# Fitting a two-helix minibinder to a BLUF domain protein

How do you cover a broad, greasy surface when its border is full of charges? That is the problem posed by this site on a BLUF domain-containing protein from Pseudomonadota. Its strands and helices present aliphatic and aromatic side chains next to acids and arginines, which are costly to strip of water.

All structures and binding outcomes here are computed, not measured.

Target sequence: MSAAPRPPLDEPRAGHVEPLLYQLVYCSRATPGVDDEAVHGIIRSARRRNPAQGITGLLVFGSGIFFQWLEGPRDNIQALMAHLEADPRHVDLVTLDTSEEVRERLFPDWDMELVGGAHIREVLQDALDNARDAASATTLRGLLQRLETGELSRLVDL

The starting binder, 64 residues long: SVEEEIARLEKQIETKLAMIMVLIGAWLELKRRGAPQGEIDETMGQIQELFREIFRLAMRIQSL

Structure prediction before any mutation:
């Protein structure tokens, strides 16, 4: 019963055909006044809007920085990006990667993940505590130092 | 088990996302300060490599 299809429109009779997915990854800086409540509202709106447009993805917010990874139909992602570029809740939007290929979705379940600044420190510290090799430990220790010494502290406390 | 493997891969993705967020902050600050271009490019290279690693981990999860 729960195996009943909720397939993409392009599913073939004999099996599943992988969709053509445009991928866009960007980061941006939150403007002053954007708080956790505002971010949760952004996530709720995306979860309401994105399924109808065939867009899945991941949103990470931490240290005053938005990081978003989107996949779906090229035209729909490009239209969404035009709206995001005009959104006054962030500035300094930078596209980090784009690609287009036939593949399965990385984020098929629609969930947008939110990561806060305090969680970033906890994640990195846990990874350092469990590091099995010196190169990983050195990298993690350096990143924790950057996070704690103030260069990024103006961004972390959000 | 498959569930245990998925949880392990998800933990690695979480760690790499946290690393990316710190590196993006550093990269933006380097650009704002006018740091040497080699330093800016090296930091972006680190961010891009973490992307590729997360992509591989996510694909691995989908294959399980």
């Amino acid at each position: 019963m729960s195996a009943a299809p909720r397939p993409p429109l392009d599913e073939p009779r004999a099996g599943h055909v992988e969709p053509l997915l445009y991928q866009l990854v960007y980061c941006s800086r939150a403007t002053p006044g954007v708080d956790d409540e505002a971010v949760h509202g952004i996530i709720r709106s995306a979860r309401r809007r994105n399924p109808a447009q065939g867009i899945t993805g991941l949103l990470v917010f931490g240290s005053g920085i938005f990081f978003q990874w989107l996949e779906g139909p090229r035209d729909n992602i490009q239209a969404l990006m035009a709206h995001l570029e005009a959104d006054p809740r962030h500035v300094d939007l930078v596209t980090l990667d784009t690609s287009e290929e036939v593949r399965e979705r990385l984020f098929p379940d629609w969930d947008m993940e939110l990561v806060g600044g305090a969680h970033i420190r906890e994640v990195l510290q846990d990874a350092l505590d469990n590091a099995r090799d010196a190169a990983s430990a050195t990298t993690l220790r350096g990143l924790l130092q950057r996070l704690e010494t103030g260069e990024l502290s103006r961004l972390v406390d959000l | 088990s498959v569930e245990e493997e998925i949880a392990r891969l998800e933990k690695q993705i979480e760690t790499k996302l946290a690393m990316i967020m710190v590196l993006i902050g550093a990269w933006l600050e380097l650009k704002r300060r006018g740091a040497p271009q080699g330093e800016i490019d090296e930091t972006m290279g680190q961010i891009q490599e973490l992307f590729r690693e997360i992509f591989r981990l996510a694909m691995r999860i989908q294959s399980l």

Each variant is made from the best design so far, the incumbent, and compared with it. Residues belong to the binder unless labelled as the target's.

## 1. L28D+M44E

This pair is expected to reduce affinity sharply. L28 originally rests against target R29, and M44 against target L96. The variant cannot be placed reliably on the target, so its contacts are unknown. Trading two hydrophobic side chains for acids is a plausible cause.

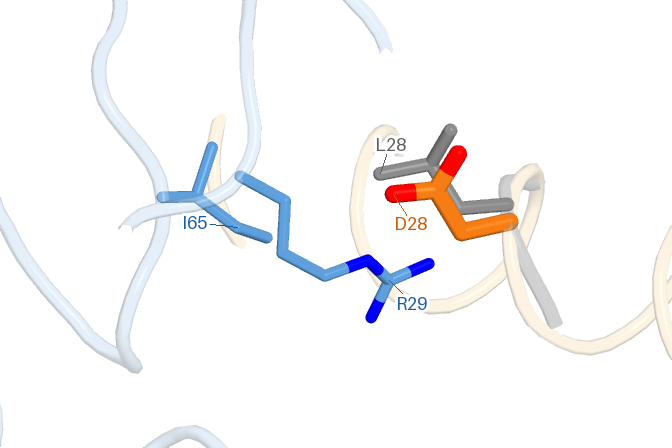
L28D laid onto the earlier pose, with the old side chain gray, the new one orange, and target R29 and I65 blue. Only one of the repeated predictions is pictured each time, with dashes for its possible hydrogen bonds; a bond that most other predictions lack is treated as absent in the text.

## 2. E29D+F55H

Predicted binding is greatly improved, and this variant becomes the incumbent. In this model D29 lacks the salt bridge that E29 makes to target R154, yet stays near the acidic target E151. H55 keeps target L106 but gives up the phenylalanine's contacts with target W69 and R103. These losses do not explain the gain, and neither mutation can be credited alone.

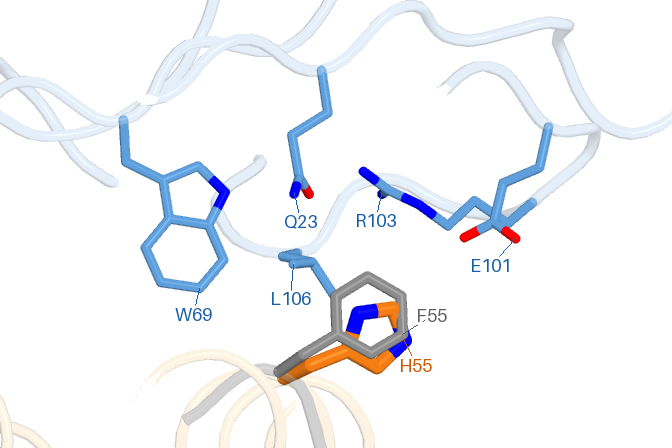
F55H among target Q23, W69, E101, R103 and L106.

## 3. H55G

H55G is computed to be strongly unfavorable. Histidine lies against L106 in a target loop, whereas glycine only grazes that residue and target W69. Removing the side chain probably leaves a gap, and glycine's flexibility may also weaken the binder's second helix.

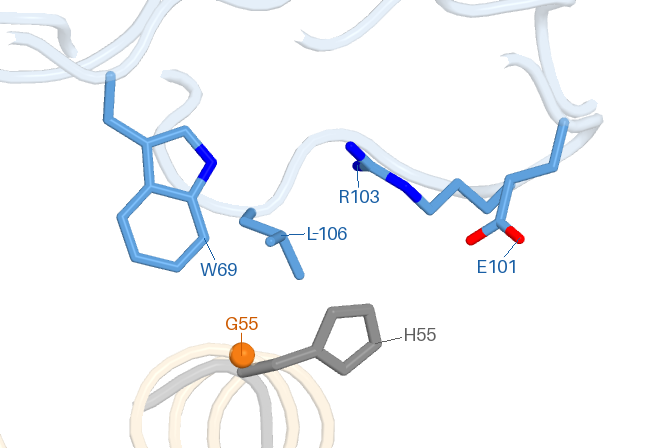
H55G beside target W69, E101, R103 and L106.

## 4. L23I+A58E

Predicted binding is much reduced. Position 23 meets target L143 with either side chain, but position 58 exchanges contact with target L106 for a place near target E113, and the binder shifts. Repulsion between the glutamates is a reasonable suspect, though L23I may contribute.

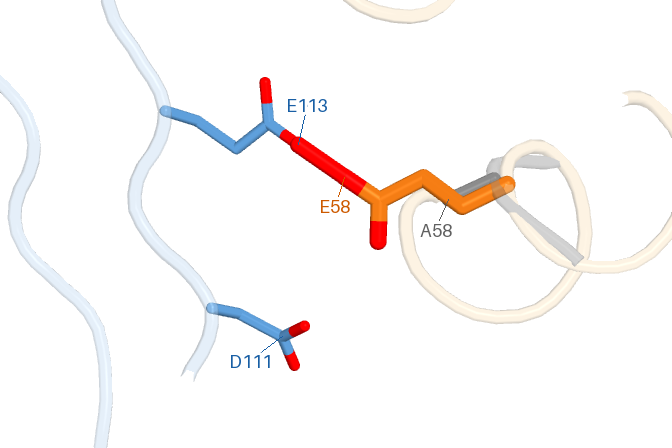
A58E near target D111 and E113, with the old binder laid onto the new pose.

## 5. F51A

A large drop in affinity is expected from F51A. The phenylalanine spans target V25, F67, W69, L96 and D97 across the strands, and alanine retains only target W69. A methyl group seems too small to cover this patch.

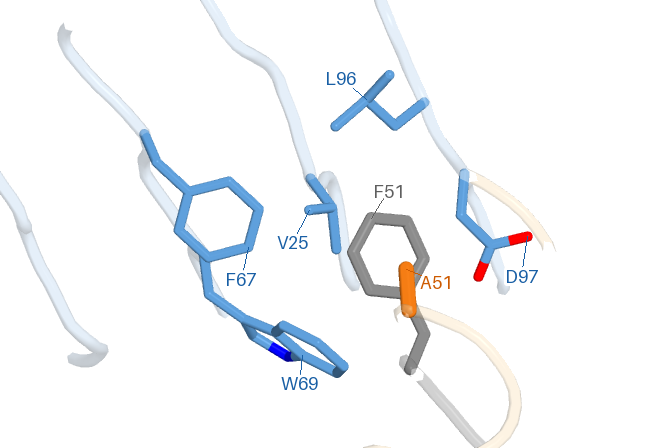
F51A facing target V25, F67, W69, L96 and D97.

## 6. L17W+W27L

This combination is computed to be highly unfavorable. W17 keeps target L58 but trades target V60 for target E113. L27 only brushes target L96, where W27 covers target V94 and L96. The binder moves, and I20 and M21 both lose target F67. Excess bulk at one position, too little at the other, or both could be responsible.

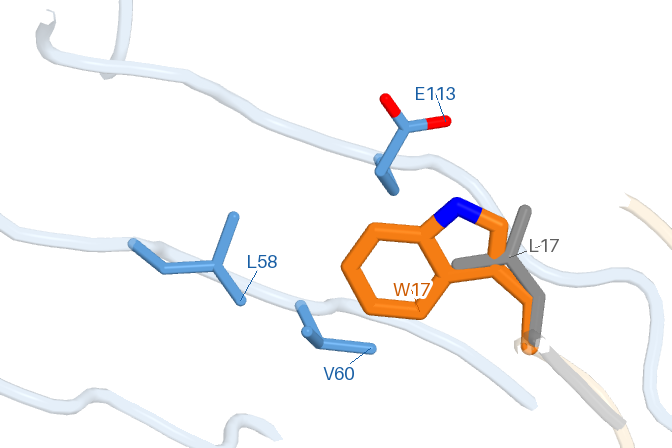
L17W with target L58, V60 and E113, the old binder laid onto the new pose.

## 7. F51W+A58W

The two tryptophans are expected to reduce affinity substantially. W51 keeps most of the phenylalanine's partners and hydrogen-bonds to target D97, while W58 reaches beyond target L106 to target W69 and F107. However, I54 loses target W69 and H55 loses target L106, suggesting that the big rings gain contact at their neighbors' expense.

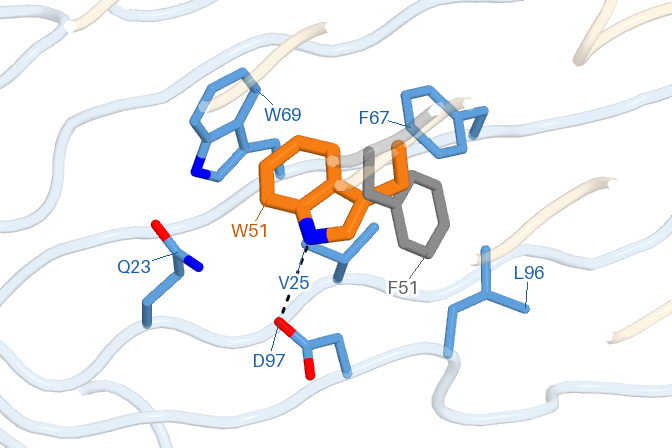
F51W among target Q23, V25, F67, W69, L96 and D97.

## 8. A26I+A58L

With both alanines enlarged, predicted binding is reduced. I26 sits more fully against target R146, and L58 adds target F107 to its contact with target L106. Q62 loses target P108, but the contacts mostly grow and offer no clear reason for the decline.

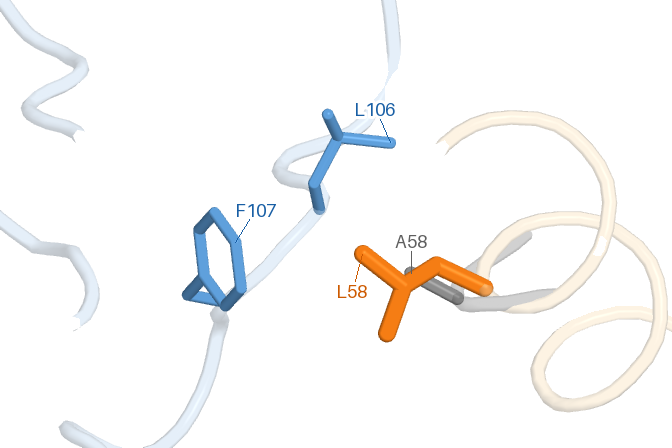
A58L next to target L106 and F107.

## 9. I24R+A26I

Together these are computed to be very unfavorable. R24 keeps target C27 but exchanges target F67 for target I65, and I26 reaches target R146 and L152. Placing arginine's charge in such nonpolar surroundings is probably costly. A26I also appears in variant 8, however, and may share the blame.

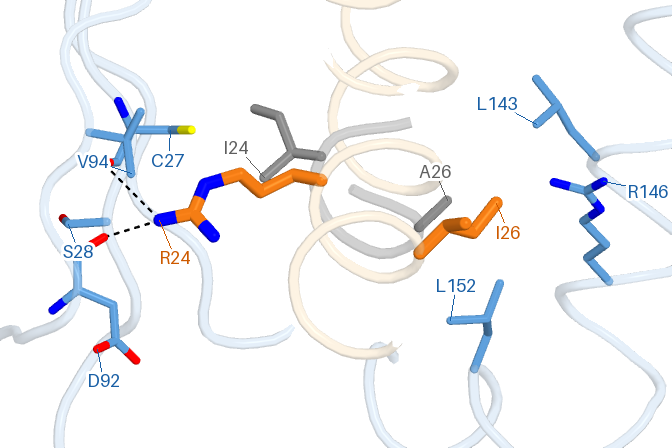
I24R and A26I with target residues including C27, V94, R146 and L152.

## 10. T15W

T15W is expected to reduce affinity. Threonine contacts target A127, and tryptophan adds target N130 and D126, hydrogen-bonding to the latter. The cost of shielding these polar groups from water may outweigh the new bond, although the contacts alone do not account for the result.

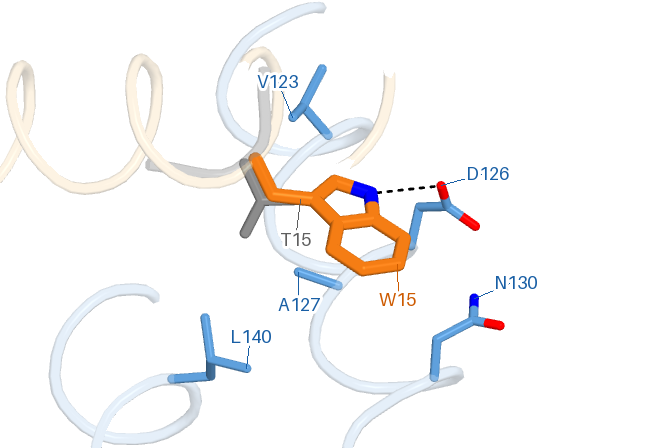
T15W alongside target V123, D126, A127, N130 and L140.

## 11. M44I

Predicted binding is heavily reduced by M44I. Methionine makes only glancing contact with target L96, and isoleucine has no consistent partner. The penalty is surprising for so small a contact; shorter reach and the poorer fit of a beta-branched residue in a helix are possible reasons.

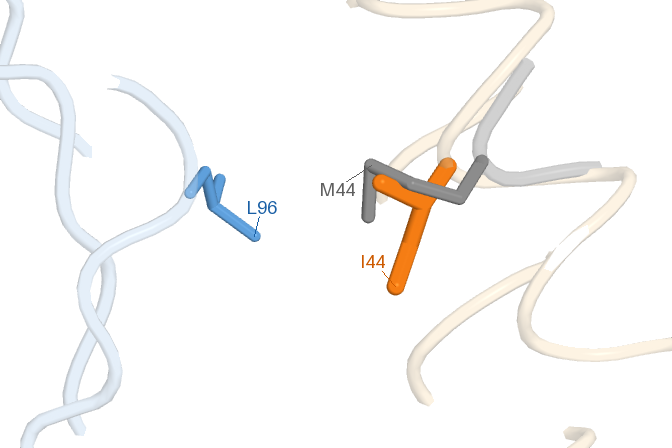
M44I near target L96.

## 12. E14D

Shortening this acid is computed to be strongly unfavorable. E14 lies along target V123, which D14 scarcely reaches. Since the charge is the same, the extra methylene probably matters, through nonpolar contact or through glutamate's greater preference for helices.

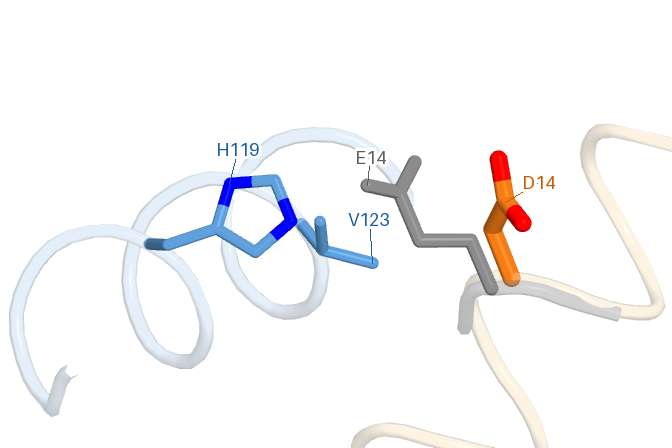
E14D beside target H119 and V123.

## 13. V22E+H55L

This pair is expected to reduce affinity greatly. V22 nestles against target L143 and L147, and E22 keeps only the latter. L55 contacts target W69 and L106, but M59 loses target L106. A carboxylate among leucines looks like the main liability, though its effect is not isolated.

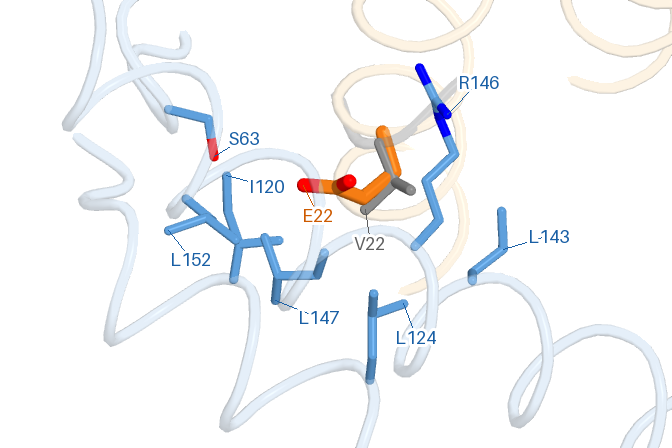
V22E among target residues including I120, L124, L143 and L147.

## 14. D29E+A58G

Predicted binding is reduced by a wide margin. E29 no longer sits near target E151 but finds no stable partner. G58 hardly meets target L106, and H55 and M59 lose it too. Glycine may loosen this end of the second helix, but restoring glutamate at 29 could also carry a cost.

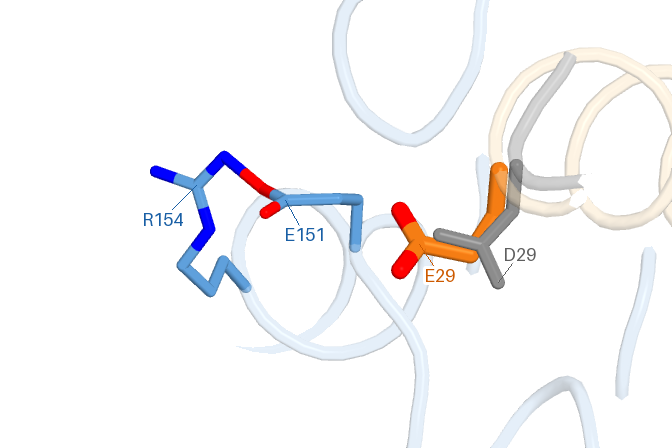
D29E with target E151 and R154.

## 15. F51I

F51I is expected to enhance affinity, and it joins E29D+F55H in the incumbent. Isoleucine retains target V25, F67, W69, L96 and D97. Elsewhere, I24 gains target I65, A26 target R146 and M44 target L96, while W27 loses target L96 and Q62 target P108. A compact branched side chain may cover the patch while letting the helices settle more comfortably.

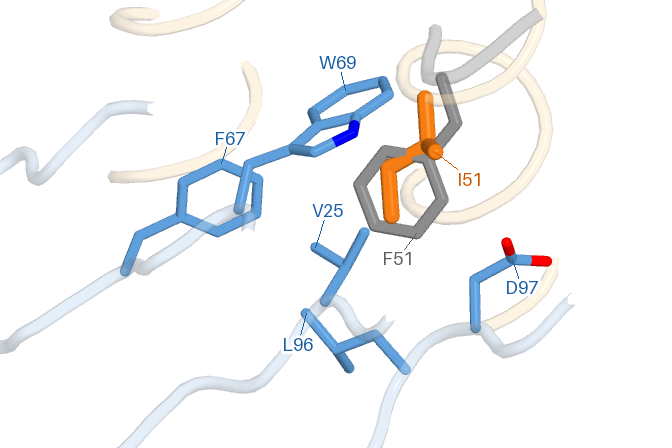
F51I facing target V25, F67, W69, L96 and D97.

## 16. W27Y+H55E

Against the new incumbent, these mutations are computed to be highly unfavorable. The binder changes position: residue 27 leaves target V94 for target V123 and a hydrogen bond to target D126, while residue 55 leaves target W69, R103 and L106 for target A135. Either mutation could be destabilizing the original arrangement.

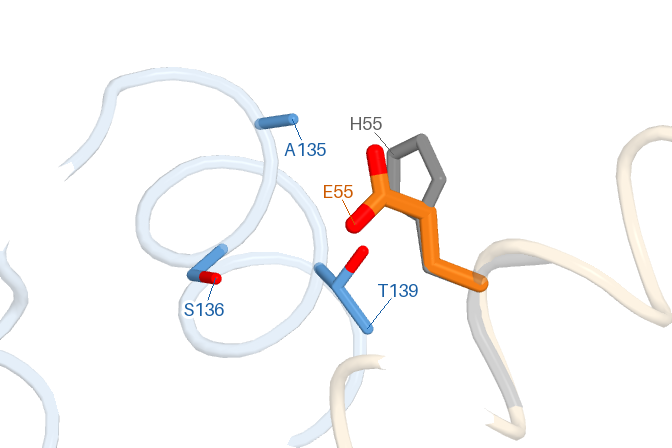
H55E near target A135, S136 and T139, with the old binder laid onto the new pose.

## 17. M44W

Predicted binding is essentially unchanged, so the incumbent keeps M44. Tryptophan holds target L96 and adds target V94, but I51 loses target V25 and F67. The position apparently has room for a ring, with gains and losses roughly cancelling.

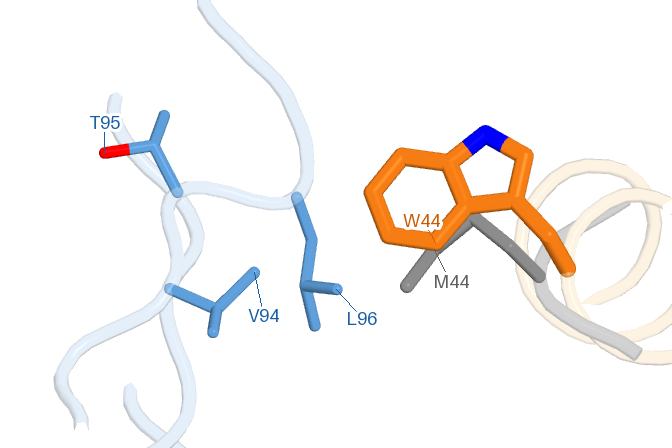
M44W beside target V94, T95 and L96.

## 18. L17E

A steep reduction in affinity is expected for L17E. Leucine covers target V60 and F67, whereas glutamate ends up against target E113. Lost hydrophobic contact and repulsion between the acids probably act together.

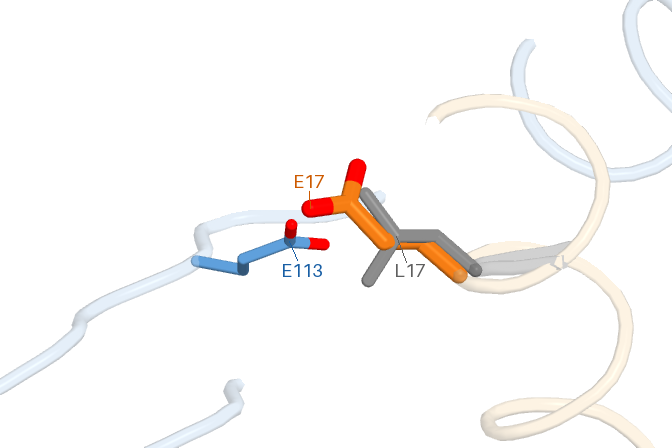
L17E near target E113, with the old binder laid onto the new pose.

## The best design and what the target wants

The best design is variant 15, carrying E29D+F51I+F55H. Its predicted binding is greatly improved over the start, and its interface is modelled with confidence.

Final sequence: SVEEEIARLEKQIETKLAMIMVLIGAWLDLKRRGAPQGEIDETMGQIQELIREIHRLAMRIQSL

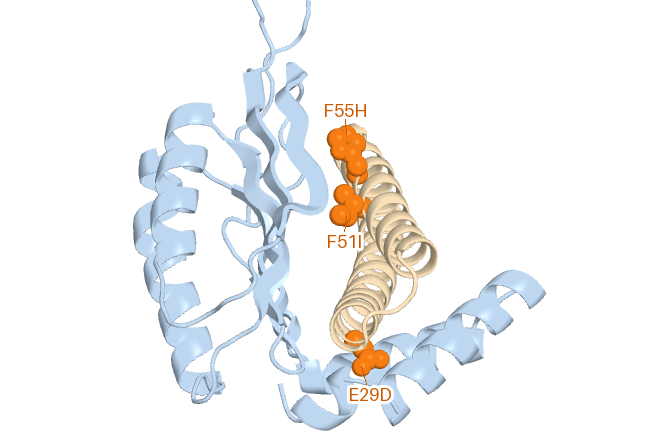
The final complex, with the target pale blue, the binder pale orange and the side chains that differ from the start as orange spheres.

The predictions favor a continuous nonpolar face on the first helix. L17, I20, M21 and I24 cover the strands around target F67, W27 meets target V94, and M19, V22 and L23 gather at target L143. Charges sit at the rim, where K11, D29 and R32 form modelled salt bridges with target D126, R154 and E151, respectively. Glutamate is preferred to aspartate at 14, and threonine to tryptophan at 15.

On the second helix, they favor a medium-sized hydrophobe at 51, with isoleucine ahead of phenylalanine and alanine far behind. Methionine or tryptophan serves at 44, where isoleucine fares badly. H55, A58 and M59 make the best-ranked combination around target L106, although histidine's advantage over phenylalanine is seen only together with E29D, and A58 is never changed alone.

The predictions argue against charges on the nonpolar face, acids near target E113 and glycine in the second helix. They also give no reason to add bulk for its own sake: several larger side chains touch more of the target without improving computed binding.